# Reshaping a minibinder's interface with an HxlR family regulator

The starting design is an 87-residue helical minibinder that lays its first and fourth helices against an HxlR family transcriptional regulator from the Terrabacteria group.

Target sequence: MDVIGGRWRSVILSRLKEGVCRYGELRRRTPGISEKMLSQRLRELERDGLITRRDQGTVPPHVEYELTEEGRSLAPVLQALYDWGVGRAARTGTAIGS

Starting binder: SIKKFEKALESLIKFLAKYGDPKVVNDARKAAREYFKTGKKSDLKAARDAFKALIDNVKKRKPGKRSLAELAASLANKLFRILALQQ

Here is the predicted structure of the unmutated complex.
């Protein structure tokens, strides 16, 4: 899991910890992420069983995302690894300015 | 800092406890806690080996959870590598 990809997975899980979100809501609450990246991260999280995707089947479309119990349990582990990855970059002397 | 990685390992055990054989879960929990207490490299290795056994146990017991077990294995390997560097 790379540092940038790990950031967005951690942010998405953090937003969903607060409650169910629609795709548009997640996009607004993750400024700077591309639609391609957001879609990719959501597919990864769903594949891994950390979130559930619900398509309500309505017109207009209404797709919601929610943490699974597994997602709630593993989110702290992902956060710890992401935080370490940021520190590793600083420890190698690359310019992250700490 | 090292406490955060210890908490992460405990979260991982708690996650795996839902699927693993209680005896295998308990062995991993004991091994992890012995390492947290002693800080010895041999206890870290024992904890790492116990986690591997637990993950393999989950894969066998819950074939439908194989993807989650593989994720847990990846996370555990990273956590143990970090802990080894923090000695």
């Amino acid at each position: 899991m790379d540092v940038i990809g790990g950031r967005w997975r951690s942010v998405i899980l953090s937003r969903l910890k607060e409650g169910v979100c629609r795709y548009g809501e997640l996009r607004r609450r993750t400024p700077g992420i591309s639609e391609k990246m957001l879609s990719q991260r959501l597919r990864e999280l769903e594949r891994d069983g950390l979130i559930t995707r619900r398509d309500q089947g309505t017109v207009p479309p209404h797709v919601e995302y929610e943490l699974t119990e597994e997602g709630r349990s593993l989110a702290p582990v992902l956060q710890a690894l992401y935080d370490w990855g940021v520190g590793r970059a600083a420890r190698t002397g690359t310019a992250i300015g700490s | 800092s090292i406490k955060k990685f210890e908490k992460a390992l405990e979260s991982l055990i708690k996650f795996l406890a839902k699927y693993g054989d209680p005896k295998v879960v308990n062995d991993a929990r004991k091994a992890a806690r012995e390492y947290f207490k002693t800080g010895k490299k041999s206890d870290l290795k024992a904890a790492r080996d116990a986690f591997k056994a637990l993950i393999d146990n989950v894969k066998k017991r819950k074939p439908g959870k194989r993807s989650l077990a593989e994720l847990a294995a990846s996370l555990a390997n990273k956590l143990f590598r970090i802990l080894a560097l923090q000695q």

Binder Phe5, Ala8, Leu75, Leu79 and Ile82 cover a hydrophobic strip formed by target Val77, Ala80, Leu81 and Trp84. At one end, binder Lys4 pairs with target Asp83; at the other, binder Lys18, Tyr19 and Lys65 meet target Glu69 and Glu70.

All structures and outcomes here come from computation, not experiment. Each variant is built on, and compared with, the best design so far, called the template.

## Y19R/N26D/A84K

Binder Tyr19 hydrogen-bonds to target Glu70, while Asn26 and Ala84 have no lasting target contact. Predicted binding is essentially unchanged. Arg19 forms a salt bridge with the same glutamate, apparently a fair exchange, and the other new residues stay off the interface.

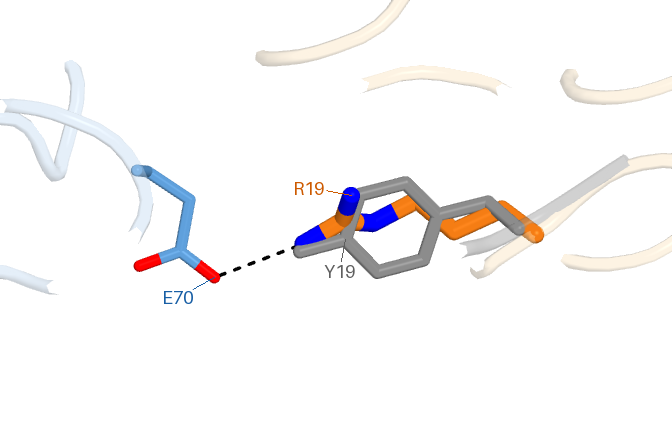
Y19R beside target Glu70, with the old side chain gray, the new one orange and target residues blue. Dashes in these pictures mark polar contacts in a single prediction; the discussion ignores those that don't recur across predictions.

## E6Q/F15L/Q86L

Binder Phe15 lies against target Glu70, Ser73 and Leu74, Gln86 grazes target Trp84, and Glu6 has no regular partner. The set is predicted to be neutral. Leu15 keeps the phenylalanine's neighbors, suggesting that the ring is dispensable, and Leu86 settles against Trp84 without evident gain.

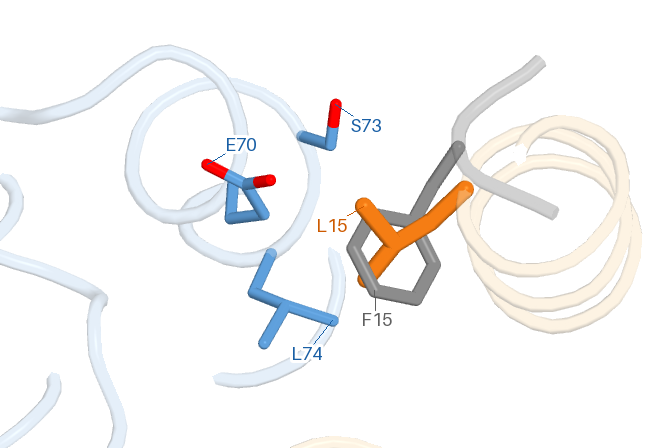
F15L with target Glu70, Ser73 and Leu74.

## Y19F/L68A/I82F

Binder Tyr19 and Leu68 both contact target Glu70, and Ile82 rests on target Trp84. This variant is predicted to bind worse. Phe19 lacks the hydrogen-bonding hydroxyl, Ala68 hardly reaches Glu70, and Phe82 spreads across target Met1, Leu81 and Trp84. A loosened hold on Glu70 may be the cost, though the bulkier ring could contribute.

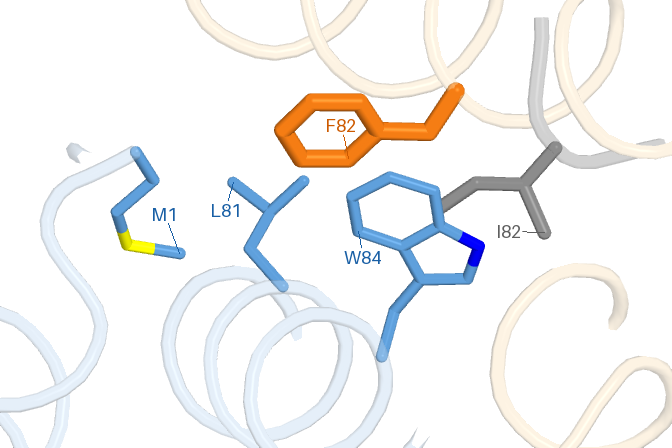
I82F with target Met1, Leu81 and Trp84.

## K78V/L79E/I82M

These mutations fall in helix 4, where binder Lys78 leans on target Leu81, Leu79 on Val77 and Leu81, and Ile82 on Trp84. Predicted binding is much weaker, and the binder changes position. Val78 loses contact, Glu79 turns to target Trp84 and Arg88, and Met82 also meets Arg88. A carboxylate is probably costly to bury in the hydrophobic strip, even with a new salt bridge to Arg88.

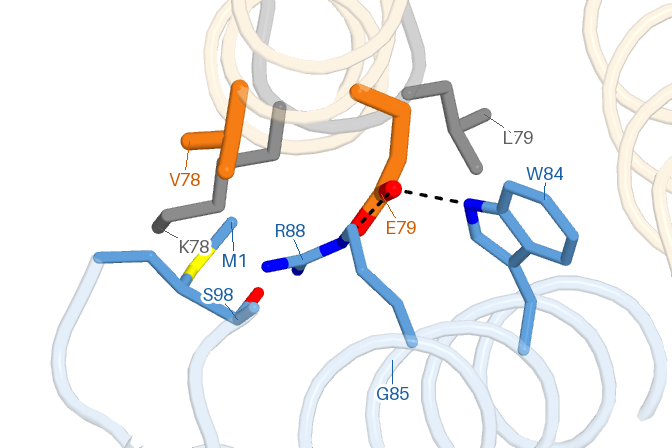
L79E and K78V near target Trp84 and Arg88, with the old binder superposed on the new pose.

## K4N/L79Q/I82G

Binder Lys4 touches target Ala80 and pairs with Asp83, while Leu79 and Ile82 cover the strip. The combination is predicted to be strongly deleterious, and no reliable binding mode emerges. New contacts cannot be read, but removing a charge pair and hydrophobic surface together plausibly leaves too little to anchor the binder.

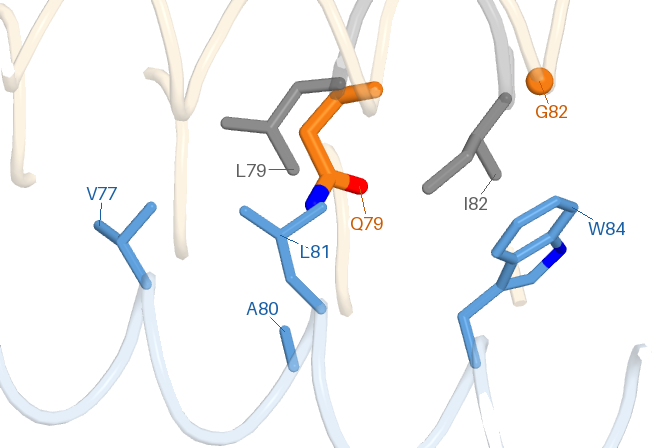
L79Q and I82G near target Val77, Leu81 and Trp84, with the variant superposed on the template's pose.

## L12F/I82F/L85H

Binder Leu12 just brushes target Leu74 and Val77; Ile82 sits on target Trp84, which Leu85 skims. The variant is predicted to bind far worse. Phe12 now presses against Leu74 and Val77, while Phe82 and His85 stay by Trp84. The contacts do not explain the loss, though the rings may crowd the binder's own helices.

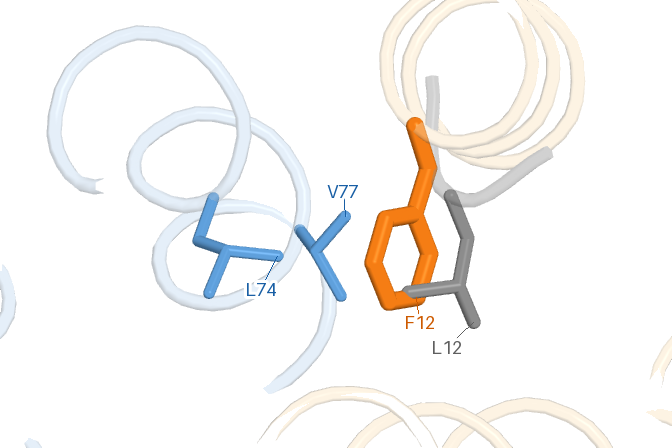
L12F with target Leu74 and Val77.

## F5L/L79I/L85V

Binder Phe5 spans target Ala80 and Trp84, Leu79 spans Val77 and Leu81, and Leu85 lies at the edge of Trp84. Predicted binding stays about the same. Leu5 retains Trp84, Ile79 retains Leu81, and Val85 falls out of reach. Binder Ile2 picks up Trp84, so the strip seems to tolerate some reshuffling while its cover remains hydrophobic.

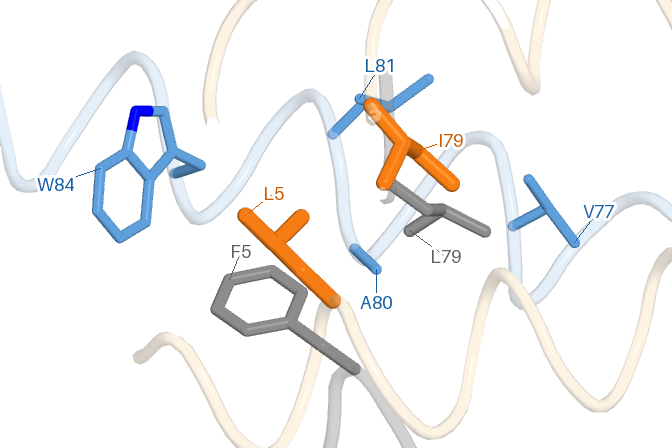
F5L and L79I with target Val77, Ala80, Leu81 and Trp84.

## S11T/K18R/I82T

Binder Ser11 lightly touches target Ser73 and Val77, Lys18 bonds to Glu69 and Ser73, and Ile82 contacts Trp84. These mutations are predicted to be neutral. Arg18 preserves the salt bridge and hydrogen bond, Thr11 meets Val77, and Thr82 stays on Trp84. Threonine, branched like isoleucine, may keep enough of the original shape.

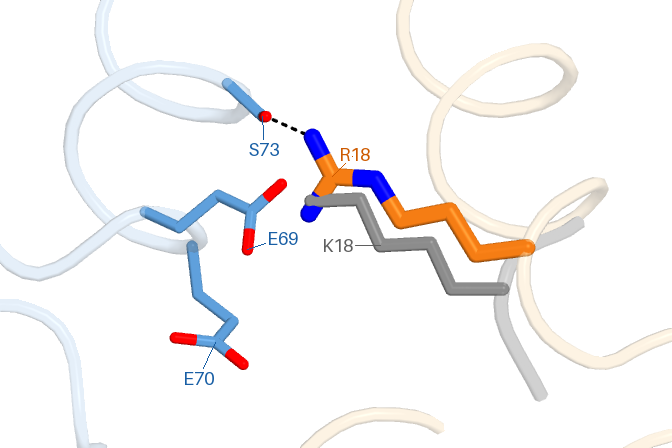
K18R with target Glu69, Glu70 and Ser73.

## F5M/L68A/Q86I

Binder Phe5 contacts target Ala80 and Trp84, Leu68 contacts Glu70, and Gln86 is marginal to Trp84. There is little change in predicted binding. Met5 keeps Ala80, Ala68 grazes target Asp48, and Ile86 remains peripheral. L68A is tolerated here, which points toward Y19F or I82F in the earlier loss.

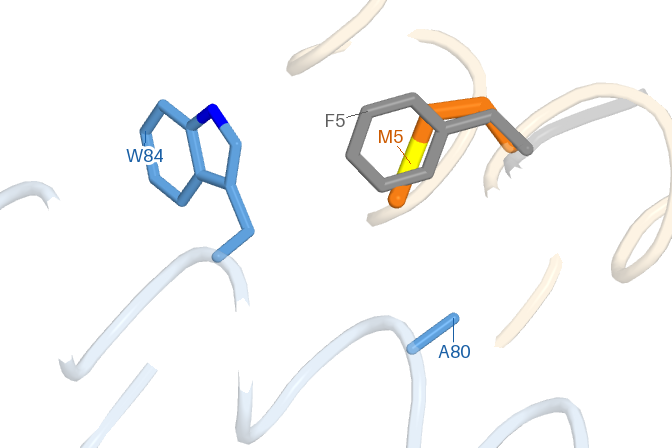
F5M with target Ala80 and Trp84.

## K4W/K18V/I82L

Binder Lys4 and Lys18 form salt bridges with target Asp83 and Glu69, respectively, and Ile82 lies on Trp84. Predicted binding is weaker. Trp4 touches target Ala80 and Leu82 keeps Trp84, but Val18 makes no lasting contact. The lost charge pairs are the likeliest cause.

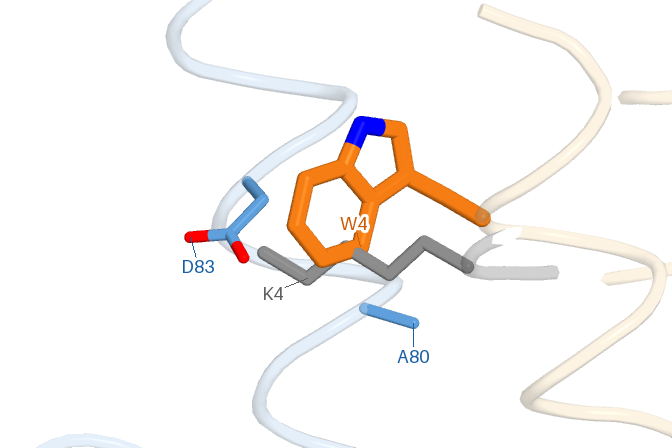
K4W with target Ala80 and Asp83.

## Y19R/K65M/K78R

Binder Tyr19 and the loop residue Lys65 both bond to target Glu70, and Lys78 lies along target Leu81. This variant is predicted to bind much better and becomes the template.

Arg78 keeps Leu81 and adds a hydrogen bond to target Ser10, despite approaching the like-charged Arg7. Met65 leaves Glu70, which now pairs with binder Arg19 and Lys18, and binder Ser67 gains a hydrogen bond to target Asp48. Since Y19R appeared in a neutral variant, the gain may come from Arg78's reach or the rearranged charges around Glu70; no mutation is isolated.

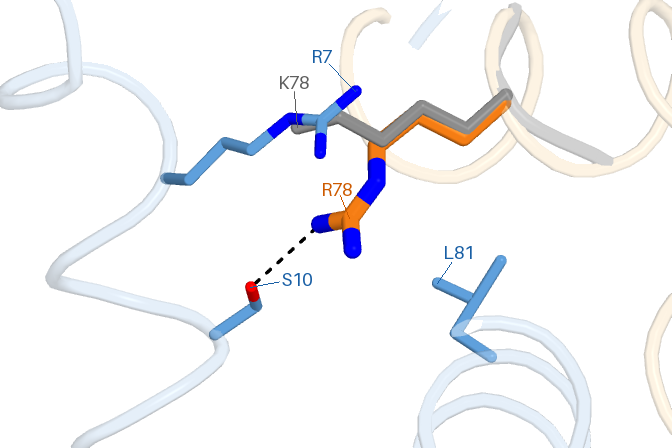
K78R with target Arg7, Ser10 and Leu81, with the old binder superposed on the new pose.

## L12V/L68K/R81K

In the new template, binder Leu12 skims target Leu74 and Val77, Leu68 rests against Asp48, and Arg81 has no consistent target partner. Predicted binding is far weaker, with the binder displaced. Val12 touches Val77, but Lys68 only brushes target Asp48, Gly49 and Glu70, and binder Lys18 loses its salt bridge to Glu70. Altered packing at 12 or 68 may unseat the helices.

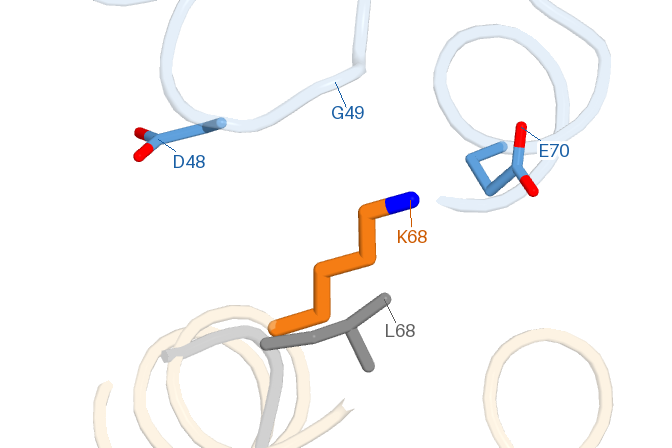
L68K near target Asp48, Gly49 and Glu70, with the old binder superposed on the new pose.

## A8L/S11F/R81I

Binder Ala8 faces target Val77 and Ser11 faces Pro76, while Arg81 is off the interface. The set is predicted to be highly deleterious. Leu8 and Phe11 both reach Val77, but the binder moves, separating its Lys4 from target Asp83 and its Phe5 from Ala80. The larger side chains probably wedge helix 1 away from a close fit.

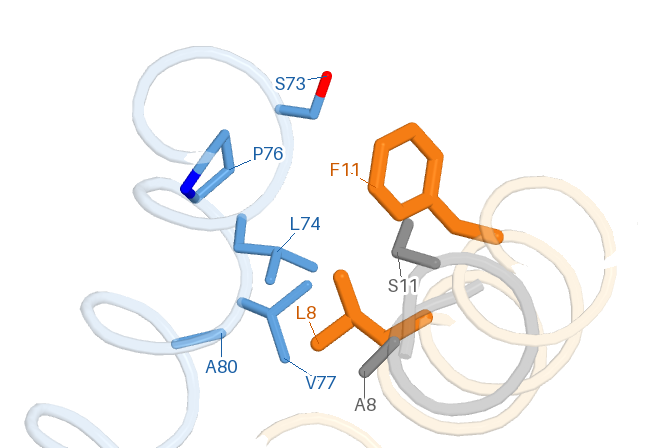
A8L and S11F with target Ser73, Pro76, Val77 and Ala80.

## F15L/K52Q/S74D

Binder Phe15 contacts target Leu50, Glu70 and Leu74, binder Ser74 grazes target Gly6, and Lys52 has no stable partner. The variant is predicted to bind better and takes over as the template.

Leu15 keeps Glu70 and Leu74, while Gln52 and Asp74 add no firm contact. Elsewhere, binder Leu12 closes onto target Val77, Leu85 onto Trp84, and Leu68 gains a backbone hydrogen bond with Asp48. The smaller leucine may let the helices settle, but F15L was earlier part of a neutral variant, so the background or its companions likely matter.

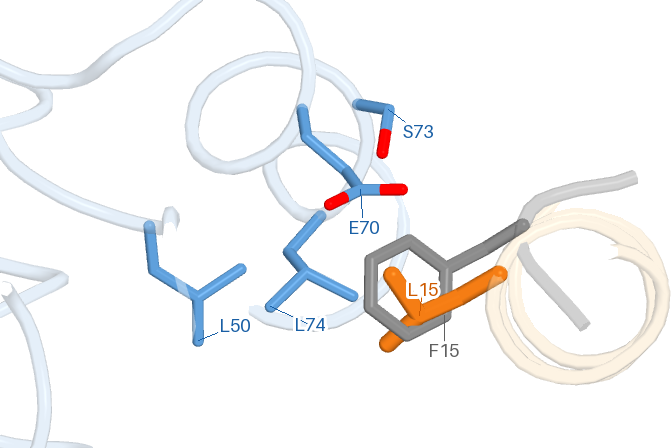
F15L with target Leu50, Glu70, Ser73 and Leu74.

## K4L/A8I/L75G

Binder Lys4 pairs with target Asp83, and Ala8 and Leu75 both contact Val77. Predicted binding is much weaker, and the complex cannot be placed with confidence. A lost salt bridge, added bulk at 8, and a glycine that removes hydrophobic surface and can destabilize helix 4 are all plausible causes.

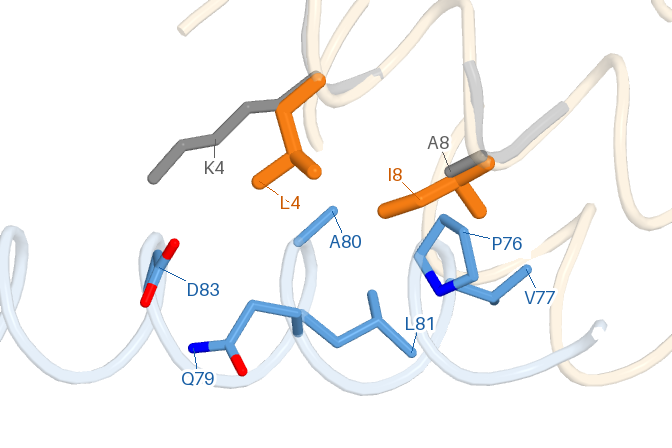
A8I and K4L near target Val77, Ala80 and Asp83, with the variant superposed on the template's pose.

## K18A/R19E/L85I

Binder Lys18 and Arg19 share target Glu70, and Leu85 lies against Trp84. This variant is predicted to bind worse. Ile85 keeps Trp84, but neither Ala18 nor Glu19 holds the target. The loss probably reflects the broken salt bridges, perhaps with repulsion between binder Glu19 and the acidic patch.

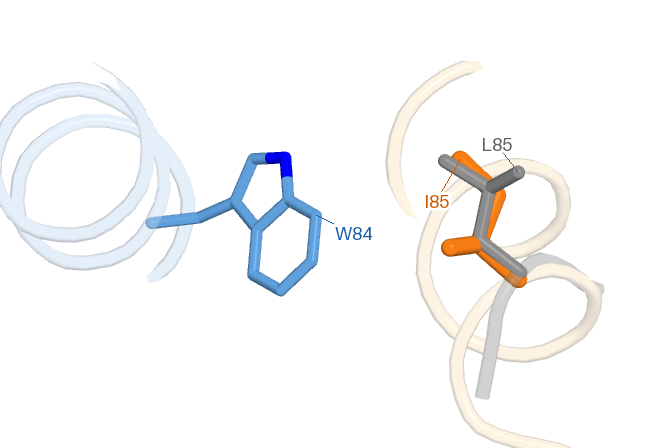
L85I with target Trp84.

## K7I/G64E/E70D

Binder Lys7 rests on target Pro76, Gly64 brushes Asp48, and the binder's own Glu70 touches target Met1. The mutations are predicted to be neutral, so the template stands. Ile7 keeps Pro76, Glu64 makes no lasting contact, and Asp70 grazes target Arg9. These rim positions appear permissive.

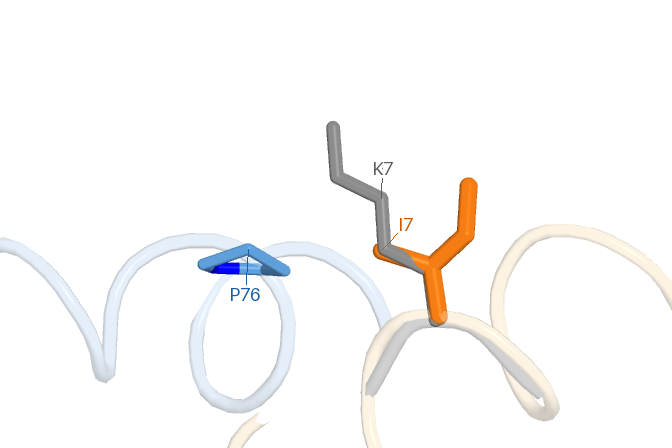
K7I with target Pro76.

## What this target wants

The best design carries Y19R/K65M/K78R and F15L/K52Q/S74D, and is predicted to bind much better than the starting design.

Final binder: SIKKFEKALESLIKLLAKRGDPKVVNDARKAAREYFKTGKKSDLKAARDAFQALIDNVKKRKPGMRSLAELAADLANRLFRILALQQ

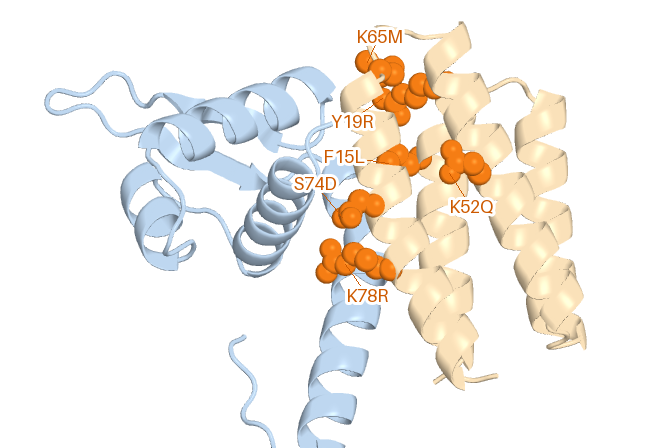
The final complex, with the target pale blue, the binder pale orange and the side chains that differ from the start as orange spheres.

Because mutations came in groups, preferences at single positions remain inferences. The predictions favor hydrophobic cover over target Val77, Ala80, Leu81 and Trp84, supplied by binder positions 5, 75, 79 and 82, with leucine at 12, 15 and 85 alongside. Leucine or methionine is tolerated at 5, isoleucine at 79, and threonine at 82. Small residues appear to suit binder positions 8 and 11, where helix 1 runs close to the target.

Around that core, the predictions favor positive side chains: binder Lys4 for target Asp83, Lys18 and Arg19 for target Glu70, and Arg78 reaching past target Leu81 to Ser10. Binder Ser67 and Leu68 add hydrogen bonds to target Asp48.

They disfavor variants with polar or acidic residues at binder 79, glycine at 75 or 82, bulk at 8 or 11, replacements for Leu12, or no positive charge at 4 or 18. Larger side chains often make new contacts in these models without improving predicted binding, so preserving the close fit of both helices seems to matter more.